# Design review: a minibinder against a bacterial nucleotidyl transferase domain

The site posed a problem of mixed chemistry. It offered a strand edge with backbone groups available for hydrogen bonding, acidic residues interspersed with histidines, and helices bearing aromatic and aliphatic side chains. A binder had to cover the nonpolar surfaces without leaving the polar groups between them buried and unpaired.

The target was a bacterial polymerase nucleotidyl transferase domain-containing protein, and the design was a 94-residue minibinder. Every structure and reported effect rested on computational prediction, not measurement.

Target sequence: MNIKTVKEYEYYRKNWRDYSNRLKSEVLKVLPDAEVYVFGSVVRGNTHPTSDIDVLIVSREFKNIKKRIETHAQLRLLFLDIPFEFHLITPEKLPFYKKMAKGAIVRV

Starting binder sequence: SPYYTVTDKKDVLKAVKKLRKEVKNSPLYSGYVNLDFVLKSNIIVRLTVSFEYAEKLARKIAENPGGKVSAPGEEIGVPIEDIKEVVIKPVPVQ

Modelled complex:
């Protein structure tokens, strides 16, 4: 059970670029060749009150499910209060996400 | 990410079932759902539960307006009368 105010969600949504840059910095410490993208409603600008920041982290190391689970848990703890929705994928899945996003995707 | 926003408590179950059906065979989403309870106080409480448990909570929300909803094994619950809106979102696979 996670608790936040509407005002807190709004603040994080407005500042998603700054928070995603902080996320990228932490990701590169453990995955130096990773790519980070933000996609979806915050990029389109059509958010709802509880919209998360959809983030895509691309690394070949994520074919190892143990590495994926460990990385997700670590990032969740580092950014406990930030409403990120993490998508940890291998590079071959990136074209699917870009097609699904229909241009609402930004490389961090 | 697909989602449903529901303001009528009697419609929460339909929305949960509709989302469950939409993501049933999707490789992108798990069997878990986020229930975001937007309270009259503008506090948002997120419960992350299975779709099965979400349907159980949705029935309680429709049928027991004086009750509470909580995640499995948690004592602290959300008073149903405080809920003004429910946002229903699938949880992606990891």
């Amino acid at each position: 059970m996670n608790i936040k105010t509407v005002k807190e969600y709004e603040y994080y949504r407005k500042n998603w670029r700054d928070y995603s840059n902080r996320l990228k910095s932490e990701v590169l410490k453990v995955l130096p060749d990773a790519e980070v993208y933000v996609f979806g409603s915050v990029v389109r600008g059509n958010t709802h009150p509880t919209s998360d920041i959809d983030v895509l982290i691309v690394s070949r190391e994520f074919k190892n499910i143990k590495k994926r689970i460990e990385t997700h848990a670590q990032l969740r703890l580092l950014f406990l209060d930030i409403p990120f929705e993490f998508h940890l994928i291998t590079p071959e899945k990136l074209p699917f996400y870009k097609k699904m996003a229909k241009g609402a995707i930004v490389r961090v | 990410s697909p989602y449903y926003t529901v303001t009528d408590k009697k419609d929460v179950l339909k929305a949960v079932k509709k989302l469950r059906k939409e993501v049933k065979n999707s490789p992108l989403y798990s069997g878990y759902v986020n229930l975001d309870f937007v309270l009259k106080s503008n506090i948002i409480v997120r419960l992350t539960v299975s779709f099965e448990y979400a349907e159980k909570l949705a029935r309680k929300i429709a049928e027991n307006p004086g009750g509470k909803v909580s995640a499995p094994g948690e004592e602290i619950g959300v008073p149903i009368e405080d809920i003004k809106e429910v946002v229903i979102k699938p949880v992606p696979v990891q």

Each variant was made from, and compared with, the working design, meaning the best sequence up to that point.

## The target's aromatic patch and N-terminal strand

The predicted interaction with the target benefited greatly from the binder mutation L28V. In its loop, leucine had rested against target F96, Y97 and M100. Valine kept the aromatic contacts and gave up M100, while binder S1 gained a hydrogen bond to target D54. The shorter, still hydrophobic side chain may have let the binder seat more comfortably. L28V entered the working design.

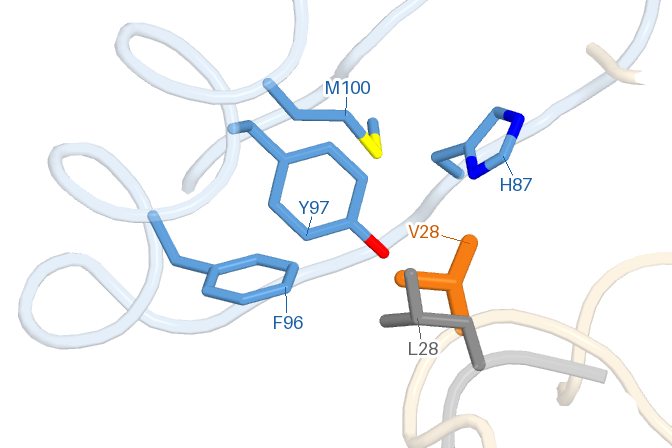
L28V beside target H87, F96, Y97 and M100, with the old side chain in gray, the new one in orange and target residues in blue. Here and below, any dashes link polar atoms that lie close in one sampled model; the text goes by what most predictions agree on, which may be fewer bonds.

The variant carrying L47M roughly matched the working design in predicted binding. Leucine and methionine both lay against target M1 from the binder's third strand, and binder K89 picked up a contact with target H48. Either nonpolar side chain seemed adequate here, and L47 was retained.

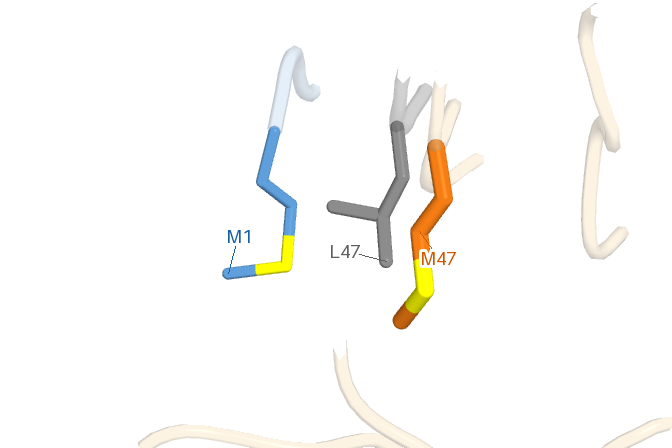
L47M next to target M1.

Together, Y29V and L47G appeared highly detrimental to modelled binding. Binder loop residue Y29 had only grazed target E85 and H87, and L47 had covered target M1. Neither replacement held a lasting contact. Binder E74 reached target M1 and binder E85 hydrogen-bonded to target H48, but binder S1 lost its bond to target D54. Glycine removes packing surface and tends to destabilize strands, although the missing tyrosine could also have been responsible. Neither mutation was kept.

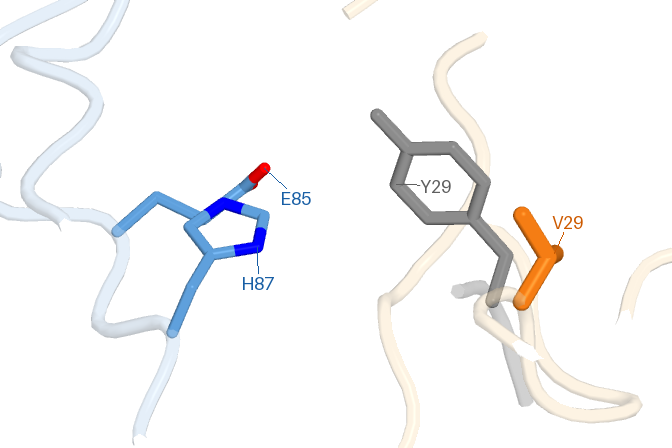
Y29V near target E85 and H87.

Introducing I44W into the binder lowered its predicted affinity. On the third strand, I44 had paired its backbone with target K4 and set its side chain against target V6, Y9 and T50. Tryptophan preserved all of this and added packing against K4, and binder I43 gained contact with target I3. However, binder N42 and V45 lost their packing against target V6 and I3, respectively, and binder R46 lost its backbone bond to target N2. The bulky ring probably distorted the pairing on either side of it, and the variant was dropped.

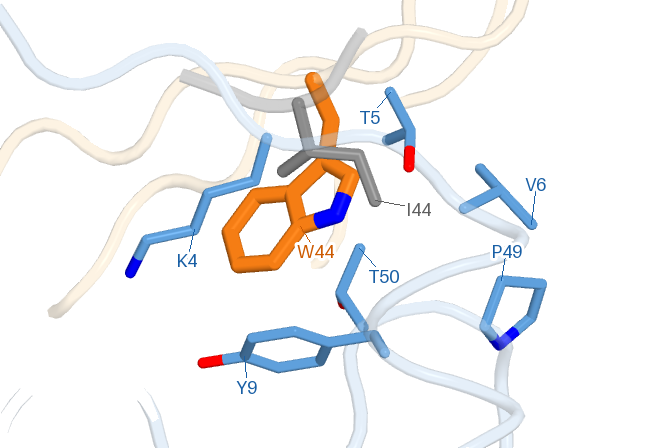
I44W among target K4, T5, V6, Y9, P49 and T50.

## The target's H48–D52 loop and E85–H87 strand

In the model, Y3N with D36H left the binder much worse at binding. Binder Y3, in the N-terminal loop, had leaned on target H48, whereas asparagine found no consistent partner. On the second strand, histidine still touched target T50 but lacked the hydrogen bond that D36 had made to it. The salt bridge from binder R46 to target D52 and the bond from binder S1 to target E85 also disappeared. New contacts with target N2 and H48 apparently did not compensate. The cost could not be assigned to either mutation alone, and both were discarded.

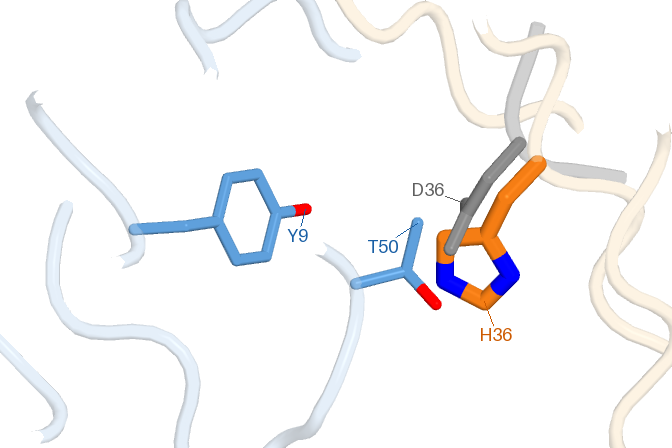
D36H beside target Y9 and T50.

The computed interaction suffered badly in the P92T variant. Proline, in the binder's C-terminal loop, had sat against target E85 and H87, and threonine retained only H87. Although binder K89 gained contact with target H48, both ends of the binder lost hydrogen bonds: S1 to target D54 and E85, and the Q94 backbone to target R68. Because the proline ring restricts the backbone, it may have positioned the tail as well as supplying a packing surface. P92 stayed.

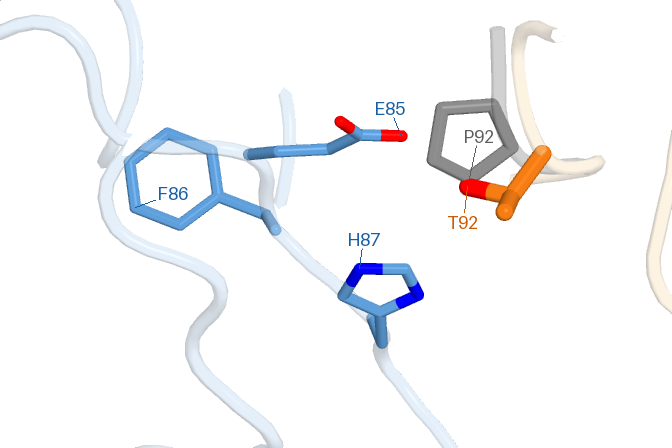
P92T opposite target E85, F86 and H87.

The binder carrying V87L underperformed the working design in predicted binding. Valine, on the fourth strand, had only brushed target H48 and T50. Leucine made fuller contact with H48, which also gained a hydrogen bond from binder E85. Meanwhile, binder D36 lost its hold on target T50, and binder S1 its bond to target D54. The longer side chain may have improved its own packing by displacing other parts of the interface. It was not carried forward.

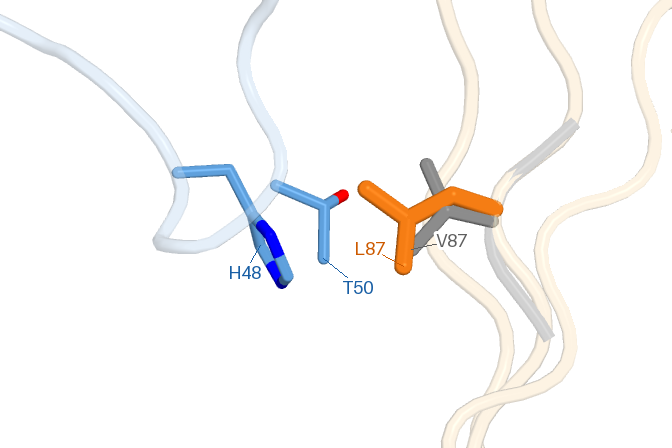
V87L alongside target H48 and T50.

## The binder's loops and chain ends

V28E appeared strongly detrimental to predicted binding. Valine had touched both F96 and Y97 of the target, while glutamate reached only F96. Binder Q94 gained a hydrogen bond to target H72, but the variant was set aside. A carboxylate is costly to remove from water, and this aromatic patch probably offered little in return.

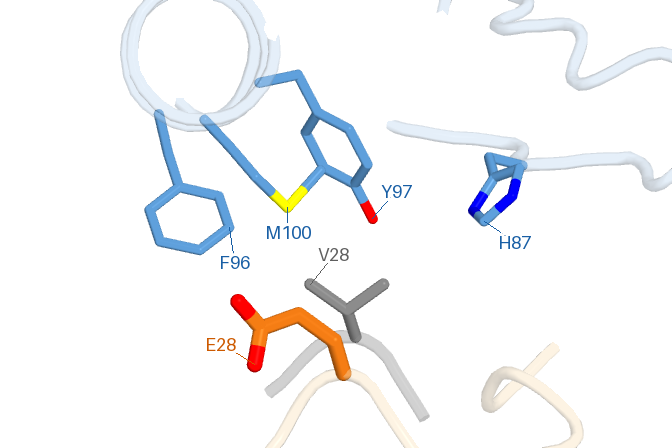
V28E facing target H87, F96, Y97 and M100.

Introducing S1Y and P92Q together sharply lowered the expected affinity. In the working design, binder S1 had hydrogen-bonded to target D54 and E85, and binder P92 had rested on target E85 and H87. The variant could not be placed reliably on the target, so there were no new contacts to interpret. Both mutations enlarged residues that met the same target glutamate, but their effects were not separable, and neither was adopted.

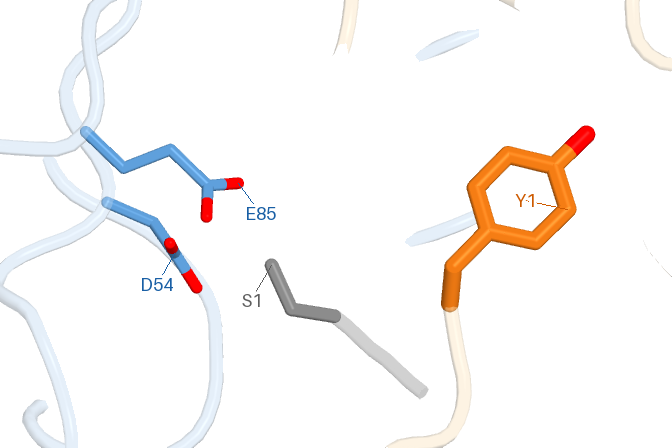
S1Y near target D54 and E85, with the variant laid onto the working design's pose.

In the model, P92K alone left the binder far poorer at binding. Proline's seat on target E85 and H87 gave way to a complex with no dependable binding geometry. A lysine near a glutamate might suggest a salt bridge, but the result, like that of P92T, implied that proline's compact, rigid shape mattered more. The working design was unchanged.

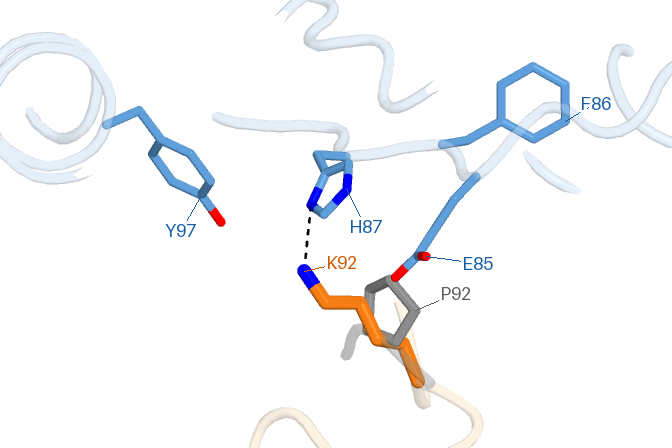
P92K with target E85, F86, H87 and Y97.

The predicted interaction suffered heavily when S1M was combined with V28D. Methionine at the binder's N terminus lost serine's hydrogen bonds to target D54 and E85 and settled nowhere else on the target. Aspartate exchanged valine's packing against target F96 and Y97 for a hydrogen bond to Y97. Further bonds appeared from binder E85 to target H48 and from binder Q94 to the backbone of target F86. The outcome was consistent with the aromatic patch disfavoring acids, though S1M may have contributed. Both mutations were left behind.

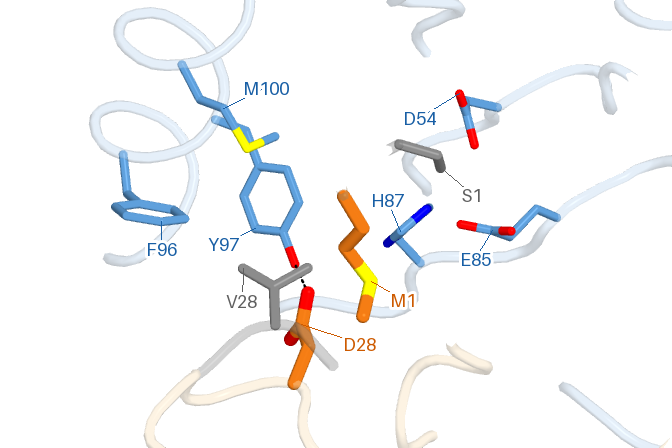
V28D and S1M with target D54, E85, H87, F96, Y97 and M100.

The variant carrying G77S and Q94I outperformed the working design in predicted binding. Binder loop position 77 had no persistent target contact before or after. At the C terminus, isoleucine kept glutamine's backbone hydrogen bond to target R68 and added packing against R68, I69 and H72 along a target helix. Binder E74 also gained packing and a hydrogen bond with target M1. The new nonpolar contact with the helix was the most direct explanation, but no variant isolated Q94I from G77S. Both joined the working design.

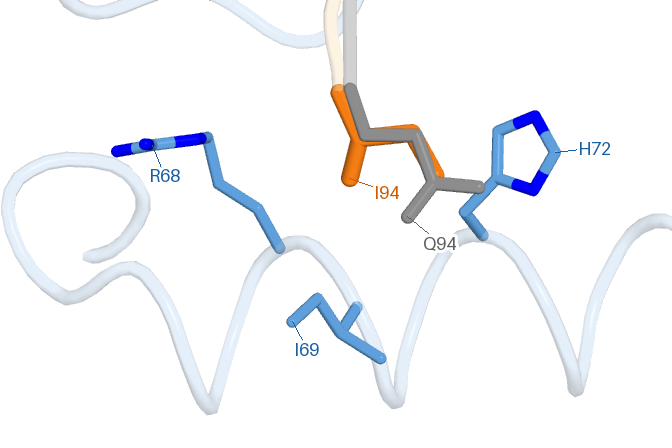
Q94I beside target R68, I69 and H72.

The binder mutations E85H and P92M together appeared very harmful to computed binding. Position 85, on the binder's fourth strand, had no stable target contact with either side chain. Methionine at 92 only skimmed target E85, where proline had engaged both that residue and H87. Binder P27 and V28 also lost their contacts with the aromatic patch. This resembled the other losses that accompanied replacement of P92, although E85H could not be excluded as a cause. The pair was rejected.

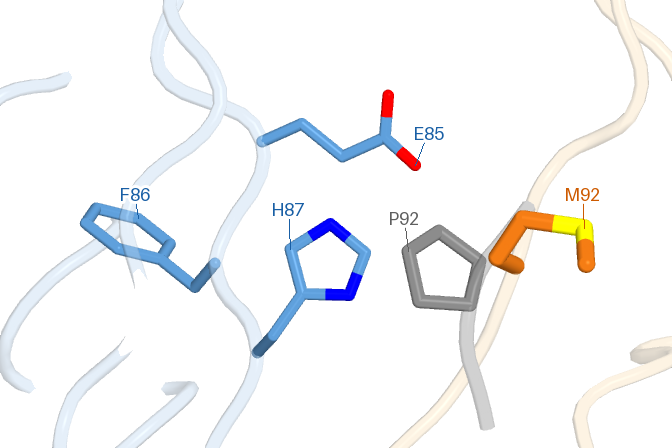
P92M near target E85, F86 and H87.

## The binder's third and fourth strands

Introducing I44V raised the binder's predicted affinity. Like isoleucine, valine paired with the backbone of target K4 and nestled against target V6, Y9 and T50, so the contacts did not explain the gain. Valine retains the beta branching that suits a strand and, being one carbon smaller, may have fitted with less strain. I44V became part of the working design.

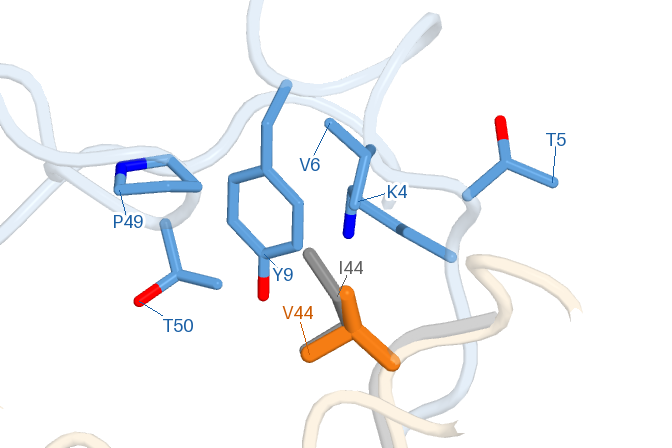
I44V among target K4, T5, V6, Y9, P49 and T50.

In the model, E85K left the binder about as good at binding as before. Glutamate and lysine each made only glancing contact with target P49, suggesting that this fourth-strand position was too peripheral for a charge reversal to matter. The glutamate was kept.

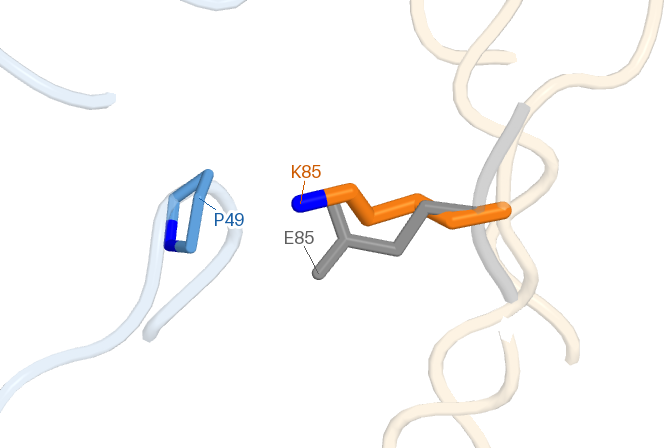
Binder E85K next to target P49.

The modelled interaction suffered with V44L. Leucine maintained the backbone bond to target K4 and the packing against target Y9 and T50, but lost target V6. Binder N42 also stopped packing against V6, and binder K89 against target H48. Leucine is longer than valine and branches farther from the backbone, so the result, taken with I44W and I44V, pointed to a preference for a small, beta-branched residue. V44 remained.

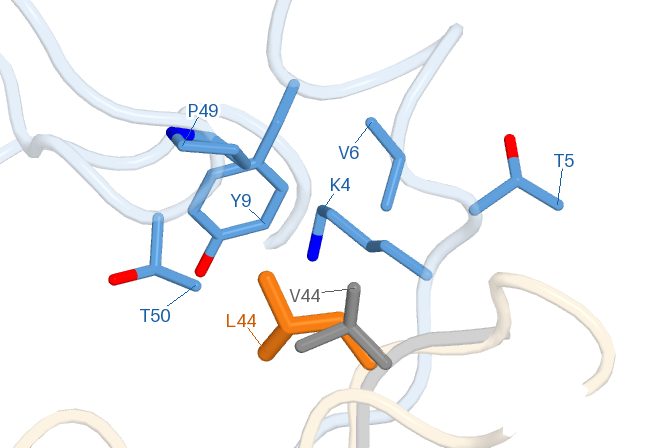
V44L among target K4, T5, V6, Y9, P49 and T50.

## The interface as a whole

The best design overall carried L28V, I44V, G77S and Q94I. It was predicted to bind far better than the starting design, and its interface was modelled with confidence.

Final binder sequence: SPYYTVTDKKDVLKAVKKLRKEVKNSPVYSGYVNLDFVLKSNIVVRLTVSFEYAEKLARKIAENPGGKVSAPGEEISVPIEDIKEVVIKPVPVI

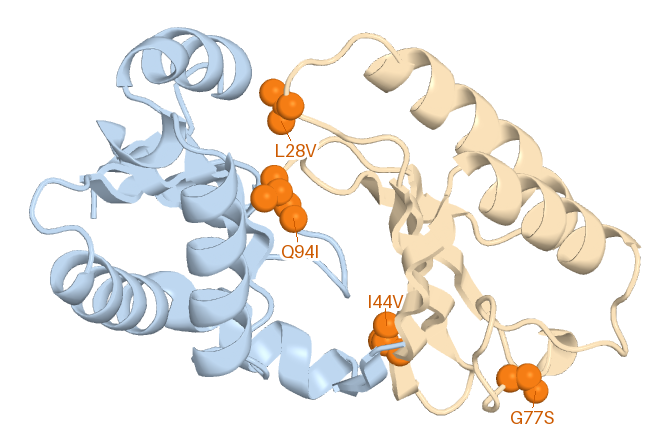
The whole final complex, with the target in pale blue, the binder in pale orange and side chains that differ from the start as orange spheres.

The predictions favored a binder strand whose backbone at positions 42, 44 and 46 paired with the target's N-terminal segment, supported by compact nonpolar side chains. Valine was the best residue tried at binder 44, against target V6, Y9 and T50, and at binder 28, against target F96 and Y97. Leucine or methionine served at binder 47. Proline was favored at binder 92, since every variant lacking it fared far worse. Isoleucine at binder 94 appeared to suit the target helix, though it was tested only alongside G77S.

Around these positions, the favored design kept binder S1 bonded to target D54 and E85, binder Y3 against target H48, binder D36 bonded to target T50, and binder R46 and K89 in salt bridges with target D52. None of these was mutated alone, so their individual value remained uncertain. The predictions argued against acidic residues at binder 28, extra bulk at 44 or 87, and replacing P92. An added contact was no sign of better predicted binding when it came at the cost of strand pairing or established hydrogen bonds.